# Editing a nanobody against a HigB family toxin

The target was a type II toxin-antitoxin system HigB family toxin from a Verrucomicrobiota bacterium.

Target sequence: MRIIKEKFLRDSAEQYPKAAKYLAAWVKTVRSAAWRNLTEVRAAYPSADMVQAASKKPVIVFNVCGNTYRLIVAMHFNRQTAYTLRFLTHAEYTKDTWKDEL

Starting nanobody, numbered sequentially along the chain: QVQLVETGGGLVQAGGSLRLSCATSGFTLSNSDDGWYRQAPGKERELVASIYDGVPPLYADSVKGRFTISRDNAKNTISLEMNSLKPDDTAVYYCNIIDIANNLTDNWGQGTQVTVSS

Folding the sequences together gives this model.
């Protein structure tokens, strides 16, 4: 799949070095994948969860370094494209303010 | 306001070529994931090709090697060069822009008819 705003992940890894190894592996996995639905995503990432933002648009939440961070991605399966939206600490994620922005 | 206008459609014989153009206004293309879709009668709209700066273009398997998507940021145009056309390519072709900076907002053109005769 294509990853749009891949630079955002590199910037996130610089800001949160603990996540760098996971994010590099995530990019590699997604670039080689041809996922058609959430079930196929969950085959690779069992804890991935689909959440609806305030806009009603669905996003997929990935757990990074256990529960330390969350990666928020819009996956358009019909375009074979992943749009990287947010990279959050656990504290930022649980405030839910990011949902109002999306 | 964002406006998308497709041109270059028409009637062509099988094996022929067409070049579709999408003129954009009210928007800066450098911040978008741009695409061409098509819809044949009685079928769902399908992705043909998409382009984003710094990422290899994506093509539907049915058009790989025959179609080329391009973008000219200075002219605010998105183009689809279609070669070796087949009757199965007959459809209405739509330009689409996803505005990444504006919460992935979809923008669509009105479409242009492409008809490929055998």
């Amino acid at each position: 799949m294509r990853i749009i705003k891949e630079k955002f992940l590199r910037d996130s890894a610089e800001q949160y070095p603990k996540a760098a190894k996971y994010l590099a592996a995530w990019v590699k996995t997604v670039r080689s994948a041809a996922w058609r639905n959430l079930t196929e995503v969950r085959a690779a990432y069992p804890s991935a969860d689909m959440v609806q933002a305030a806009s009603k648009k669905p996003v997929i939440v990935f757990n990074v370094c256990g529960n330390t961070y969350r990666l928020i991605v819009a996956m358009h399966f019909n375009r074979q494209t992943a749009y990287t939206l947010r990279f959050l600490t656990h504290a930022e994620y649980t405030k839910d303010t990011w949902k109002d922005e999306l | 306001q964002v406006q998308l206008v497709e041109t270059g459609g028409g009637l062509v014989q099988a094996g022929g070529s067409l070049r579709l153009s999408c003129a954009t206004s009210g928007f800066t293309l450098s911040n978008s994931d741009d695409g061409w879709y098509r819809q044949a009668p009685g079928k769902e709209r399908e992705l043909v090709a998409s382009i984003y700066d710094g990422v290899p273009p994506l093509y539907a398997d049915s058009v790989k090697g025959r179609f080329t998507i391009s973008r000219d940021n200075a002219k605010n145009t998105i183009s689809l060069e279609m070669n070796s056309l087949k009757p199965d390519d007959t459809a209405v072709y739509y330009c689409n822009i996803i505005d990444i900076a504006n919460n992935l907002t979809d923008n669509w053109g009105q479409g242009t008819q492409v008809t490929v005769s055998s």

Structures and outcomes alike were computed rather than measured, with each binding change reflecting how a structure prediction model scored that variant's interface.

## Round 1: I100V

I100V in CDR3 scored level with the parent sequence, which was retained. Isoleucine had rested against target K5 and Y83. The smaller valine kept both and added target I4, while binder D33 lost its contact with I4.

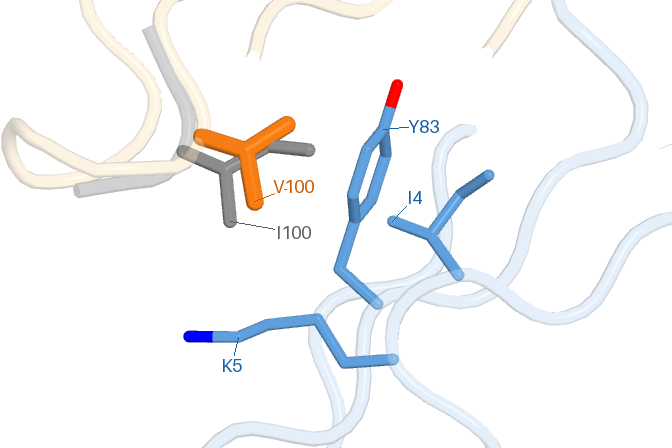
I100V beside target I4, K5 and Y83, with the old side chain gray, the new one orange and target residues blue. Each close-up shows one of several predicted models, with close polar atoms joined by dashes; the text follows the consensus of the predictions, so the two can differ.

## Round 2: N31D

N31D in CDR1 was superior by the score and was carried forward. Asparagine had no steady partner, whereas aspartate formed a salt bridge with target K5. That charge pairing probably outweighed the loss of binder D33's packing on target I4 and binder L104's backbone hydrogen bond to target K57.

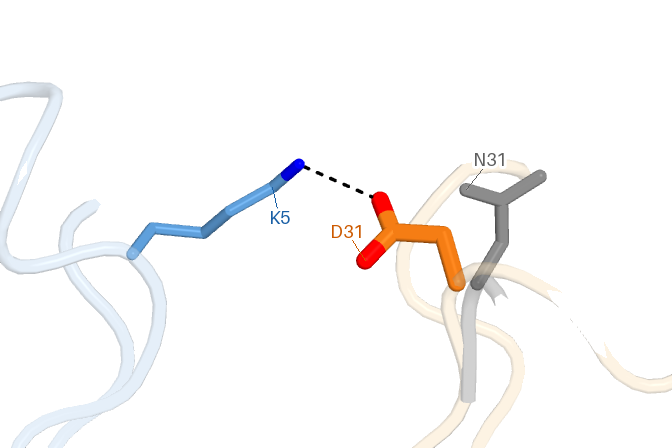
N31D with target K5.

## Round 3: D34P

D34P in CDR1 was far inferior and was dropped. Aspartate had only grazed target R79, yet the variant could not be placed confidently on the toxin. Proline restricts the backbone and may have displaced the neighboring binder D33, which paired with target R2 and R79.

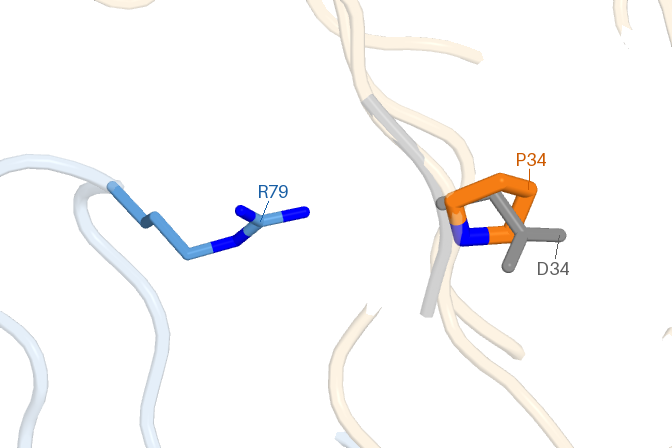
D34P laid onto the parent sequence's pose, near target R79.

## Round 4: L104F

The score rated L104F in CDR3 inferior to the parent sequence. Phenylalanine kept leucine's packing against target Y83 and L85 and restored the backbone hydrogen bond to target K57. These contacts did not explain the decline.

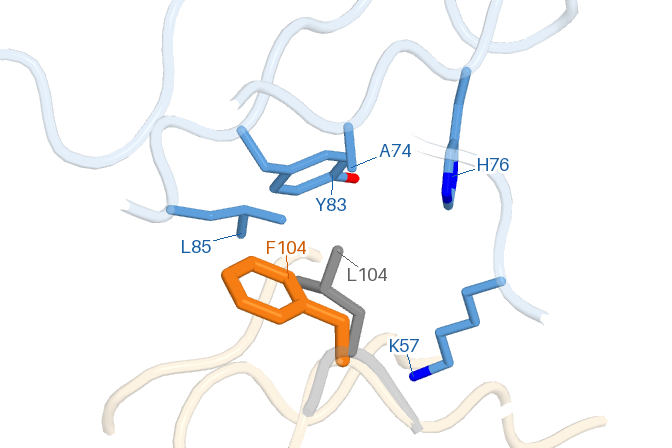
L104F among target K57, A74, H76, Y83 and L85.

## Round 5: N103F

N103F in CDR3 also proved inferior. The backbone hydrogen bond to target K57 survived, but phenylalanine lost asparagine's contact with target L102, and binder framework residue L47 came away from target R79. The bulky ring apparently found no useful hydrophobic partner.

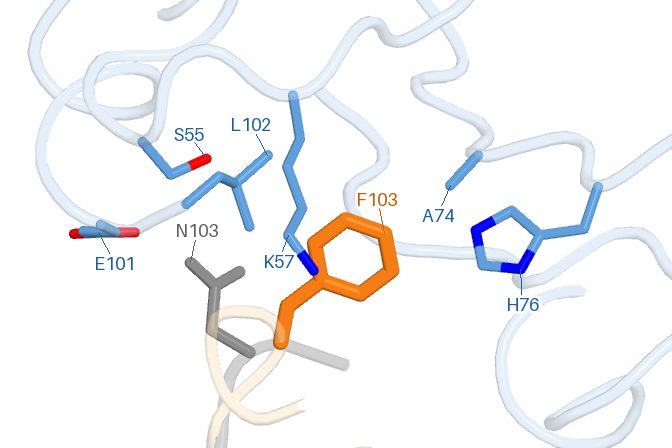
N103F near target S55, K57, A74, H76, E101 and L102.

## Round 6: L58Q+N103E

L58Q+N103E produced an inferior score, and neither edit was kept. In CDR2, glutamine preserved leucine's packing on target R2 and added a hydrogen bond to the backbone of target R79. In CDR3, glutamate still touched target L102 but lost the backbone hydrogen bond to target K57, while binder L104 gained one. Neither edit could be blamed individually.

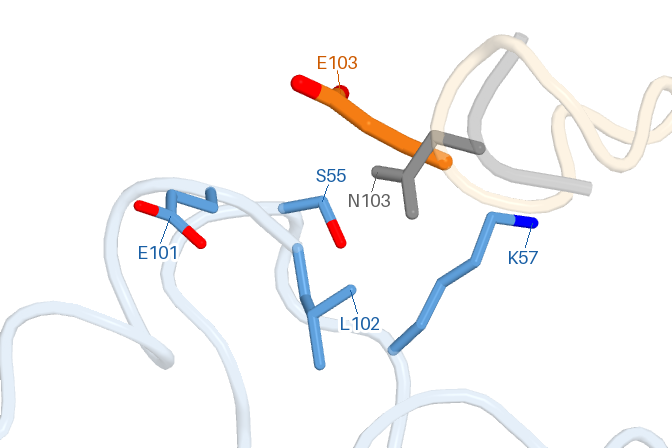
N103E near target S55, K57, E101 and L102.

## Round 7: L58N

With L58N in CDR2, the design was superior and became the parent sequence. Asparagine lay against target R2 as leucine had, and its amide also bonded to the backbone of target R79, which a hydrocarbon side chain cannot do. That extra hydrogen bond was the likely benefit. Glutamine had made it too, but alongside a second edit that may have masked any gain.

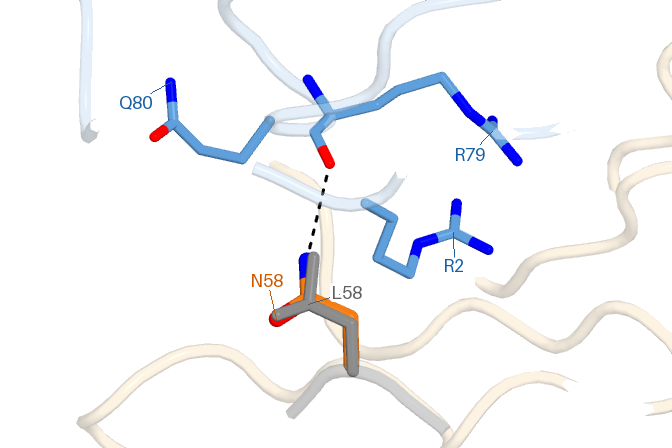
L58N beside target R2, R79 and Q80.

## Round 8: D34E

D34E in CDR1 scored as far inferior. As with proline, replacing an aspartate that scarcely reached target R79 left no reliable binding arrangement. Glutamate preserved the charge, so aspartate's short length or its influence on the local fold may have mattered. The contacts alone gave no explanation.

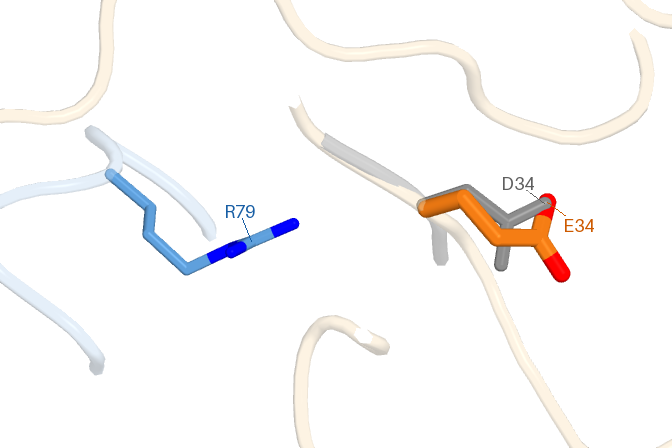
D34E laid onto the parent sequence's pose, near target R79.

## Round 9: L104F

L104F, now on the parent sequence carrying N58, was far inferior by the score. Leucine here had packed only on target Y83. Phenylalanine reached target K57, A74, Y83 and L85 and made a backbone hydrogen bond to K57, but binder framework residue Y37 stopped packing on target R79. Accommodating the ring may have disturbed the fit elsewhere, although the same edit had not cost that contact in round 4.

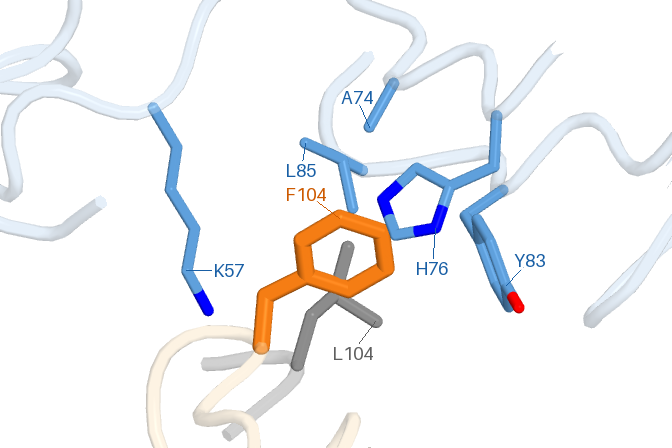
L104F among target K57, A74, H76, Y83 and L85.

## Round 10: N58H+L104S

N58H+L104S left the design far inferior to the parent sequence. Histidine stayed against target R2 without bonding to the R79 backbone, and the small, polar serine gave up leucine's packing on target Y83.

Binder D33 and N103 lost their backbone hydrogen bonds to target R79 and K57, respectively, and binder V55 left target R2. New contacts from binder N103 to target L85, and a salt bridge from binder D106 to target K57, evidently did not compensate. Either edit could have driven the decline.

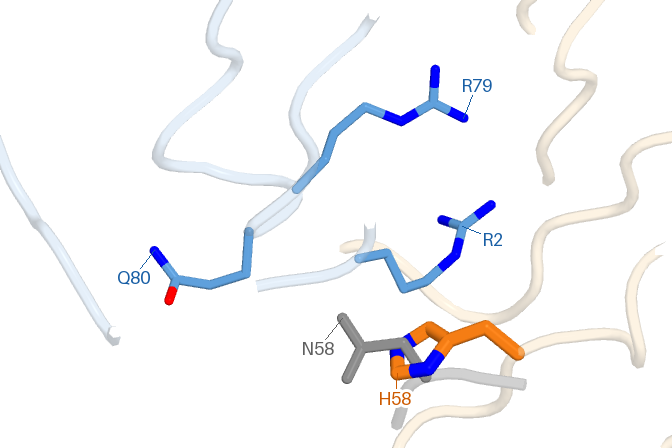
N58H beside target R2, R79 and Q80.

## Round 11: I100V+D106E

The score judged I100V+D106E superior, and both CDR3 edits were carried forward. Isoleucine had touched only target Y83 in this parent sequence, while valine nestled against I4, K5 and Y83. Aspartate 106 had no steady partner, and the longer glutamate merely brushed target H76. I100V alone had made no difference in round 1, but on a different background, so the gain could not be assigned to either edit.

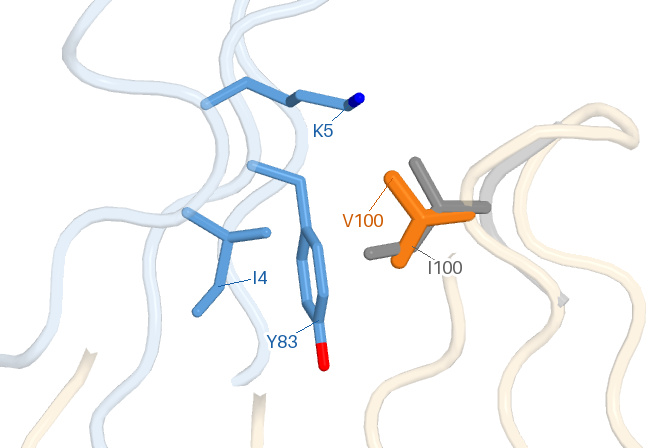
I100V beside target I4, K5 and Y83.

## Round 12: P56E+L104Y

P56E+L104Y came out inferior and was set aside. In CDR2, glutamate skimmed target R2 just as proline had, forming no salt bridge. In CDR3, tyrosine retained leucine's packing on target Y83 and L85, exchanged packing on K57 for a backbone hydrogen bond, and bonded to the backbone of target T84. Binder N58, however, lost its bond to the target R79 backbone. The result resembled those with phenylalanine at 104, though P56E may have contributed.

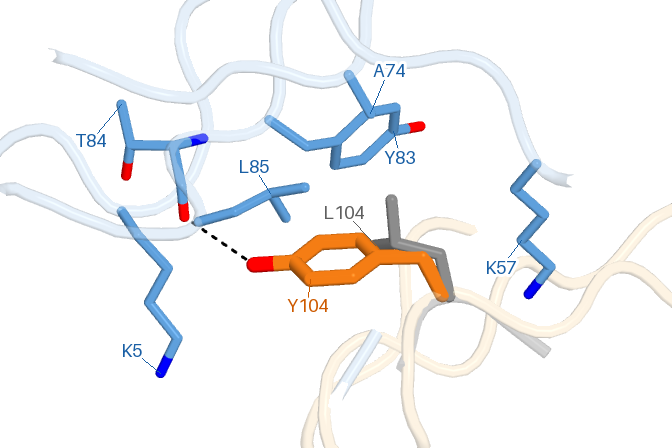
L104Y among target K5, K57, A74, Y83, T84 and L85.

## Round 13: D33R

D33R in CDR1 was far inferior by the score. Aspartate had formed salt bridges with target R2 and R79, bonded to R79 through its own backbone, and both packed against and hydrogen-bonded to target Y83. With arginine, no trustworthy placement emerged, plausibly because a long, positive side chain now faced two target arginines.

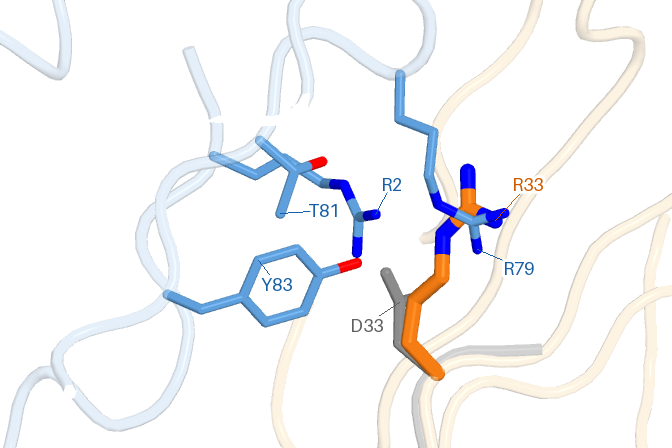
D33R laid onto the parent sequence's pose, near target R2, R79, T81 and Y83.

## Round 14: Y52I

A far inferior score followed Y52I in CDR2. Both tyrosine and isoleucine packed against target I4, so the contacts did not account for the drop. The flat ring may have covered that surface, or supported the binder's loop, better than a branched side chain could.

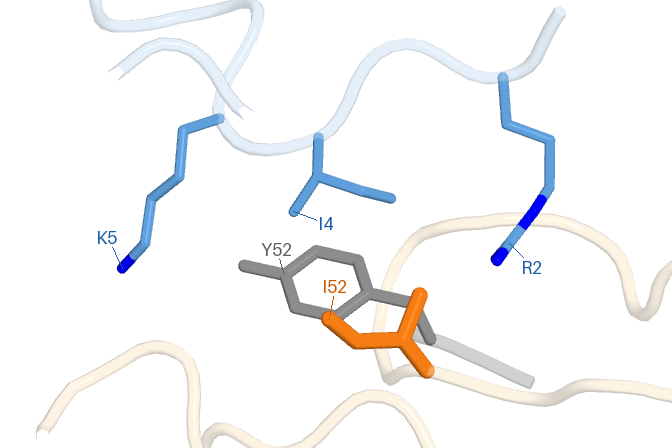
Y52I near target R2, I4 and K5.

## Round 15: D33T+N58V

D33T+N58V was rated far inferior. Threonine kept the packing and hydrogen bond with target Y83 and touched I4, but lost both salt bridges and the backbone bond to R79. Valine packed on target R2 but could not bond to the R79 backbone. Binder E106 gained a salt bridge with target R79, while binder L104 left target L85. Weaker polar pairing around the arginines was a likely cause, though the two edits were not separated.

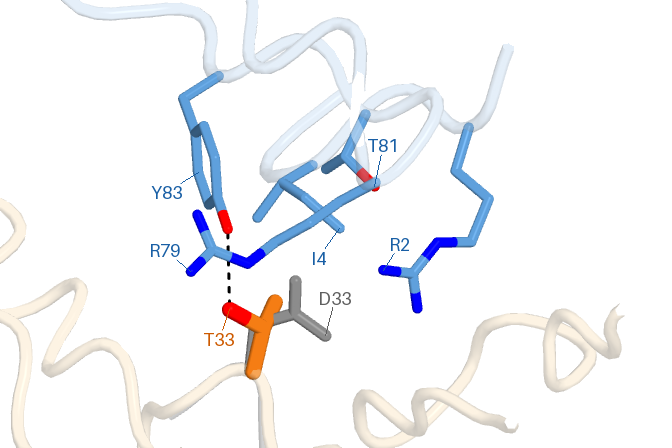
D33T near target R2, I4, R79, T81 and Y83.

## Round 16: D33W

D33W likewise scored far inferior, and the parent sequence stood. The aspartate's network with target R2, R79 and Y83 gave way to an uncertain placement of the whole nanobody. A large, neutral ring was presumably a poor match for a site suited to a compact negative charge.

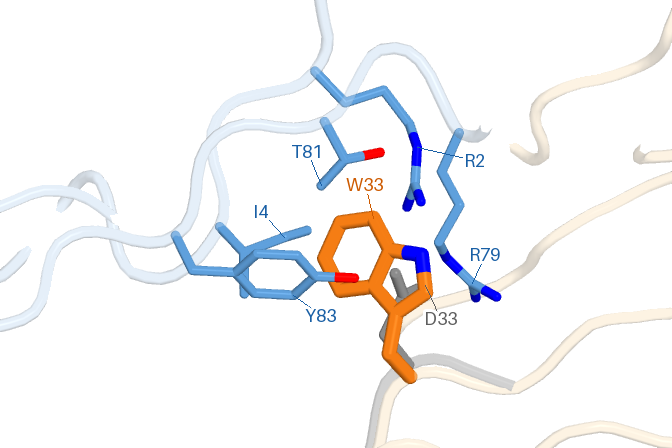
D33W laid onto the parent sequence's pose, near target R2, I4, R79, T81 and Y83.

## Final design

The best design came from round 11 and carried N31D+L58N+I100V+D106E. It was far superior to the start by the score, with a confidently predicted interface.

Final sequence: QVQLVETGGGLVQAGGSLRLSCATSGFTLSDSDDGWYRQAPGKERELVASIYDGVPPNYADSVKGRFTISRDNAKNTISLEMNSLKPDDTAVYYCNIIDVANNLTENWGQGTQVTVSS

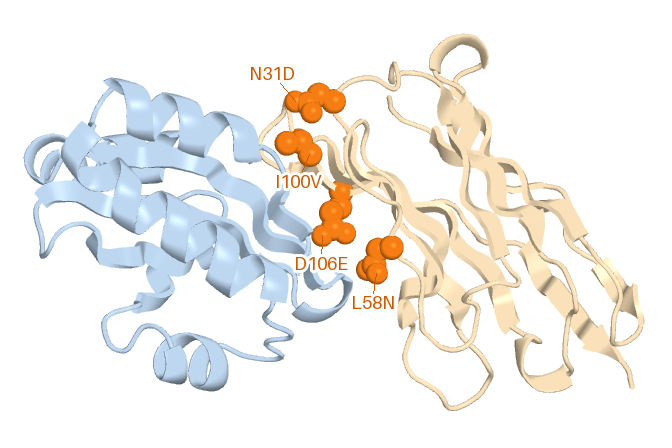
The final complex, with the target pale blue, the binder pale orange and side chains that differ from the start as orange spheres.

## What the predictions favored for this target

The predictions favored short acidic side chains facing the toxin's positive charges: binder D33 between target R2 and R79, and binder D31 against target K5. Position 58 suited a small amide that could pack on R2 while bonding to the R79 backbone. Binder S50 and V55 also engaged R2, and Y37, L47, N96 and I98 surrounded R79, though none of these was varied.

Along the target's strands, the preferred packing came from tyrosine at binder position 52 on target I4, valine or isoleucine at 100 on Y83, and leucine at 104 on Y83 and L85. Binder N103 held target K57 through its backbone and touched L102, while the contribution of E106 remained unresolved.

The predictions argued against replacing binder D33, altering D34 even conservatively, trading Y52 for isoleucine, or placing aromatic rings at 103 or 104. Extra contacts at 104 did not improve predicted binding, and the best design kept its polar network around target R2 and R79 intact.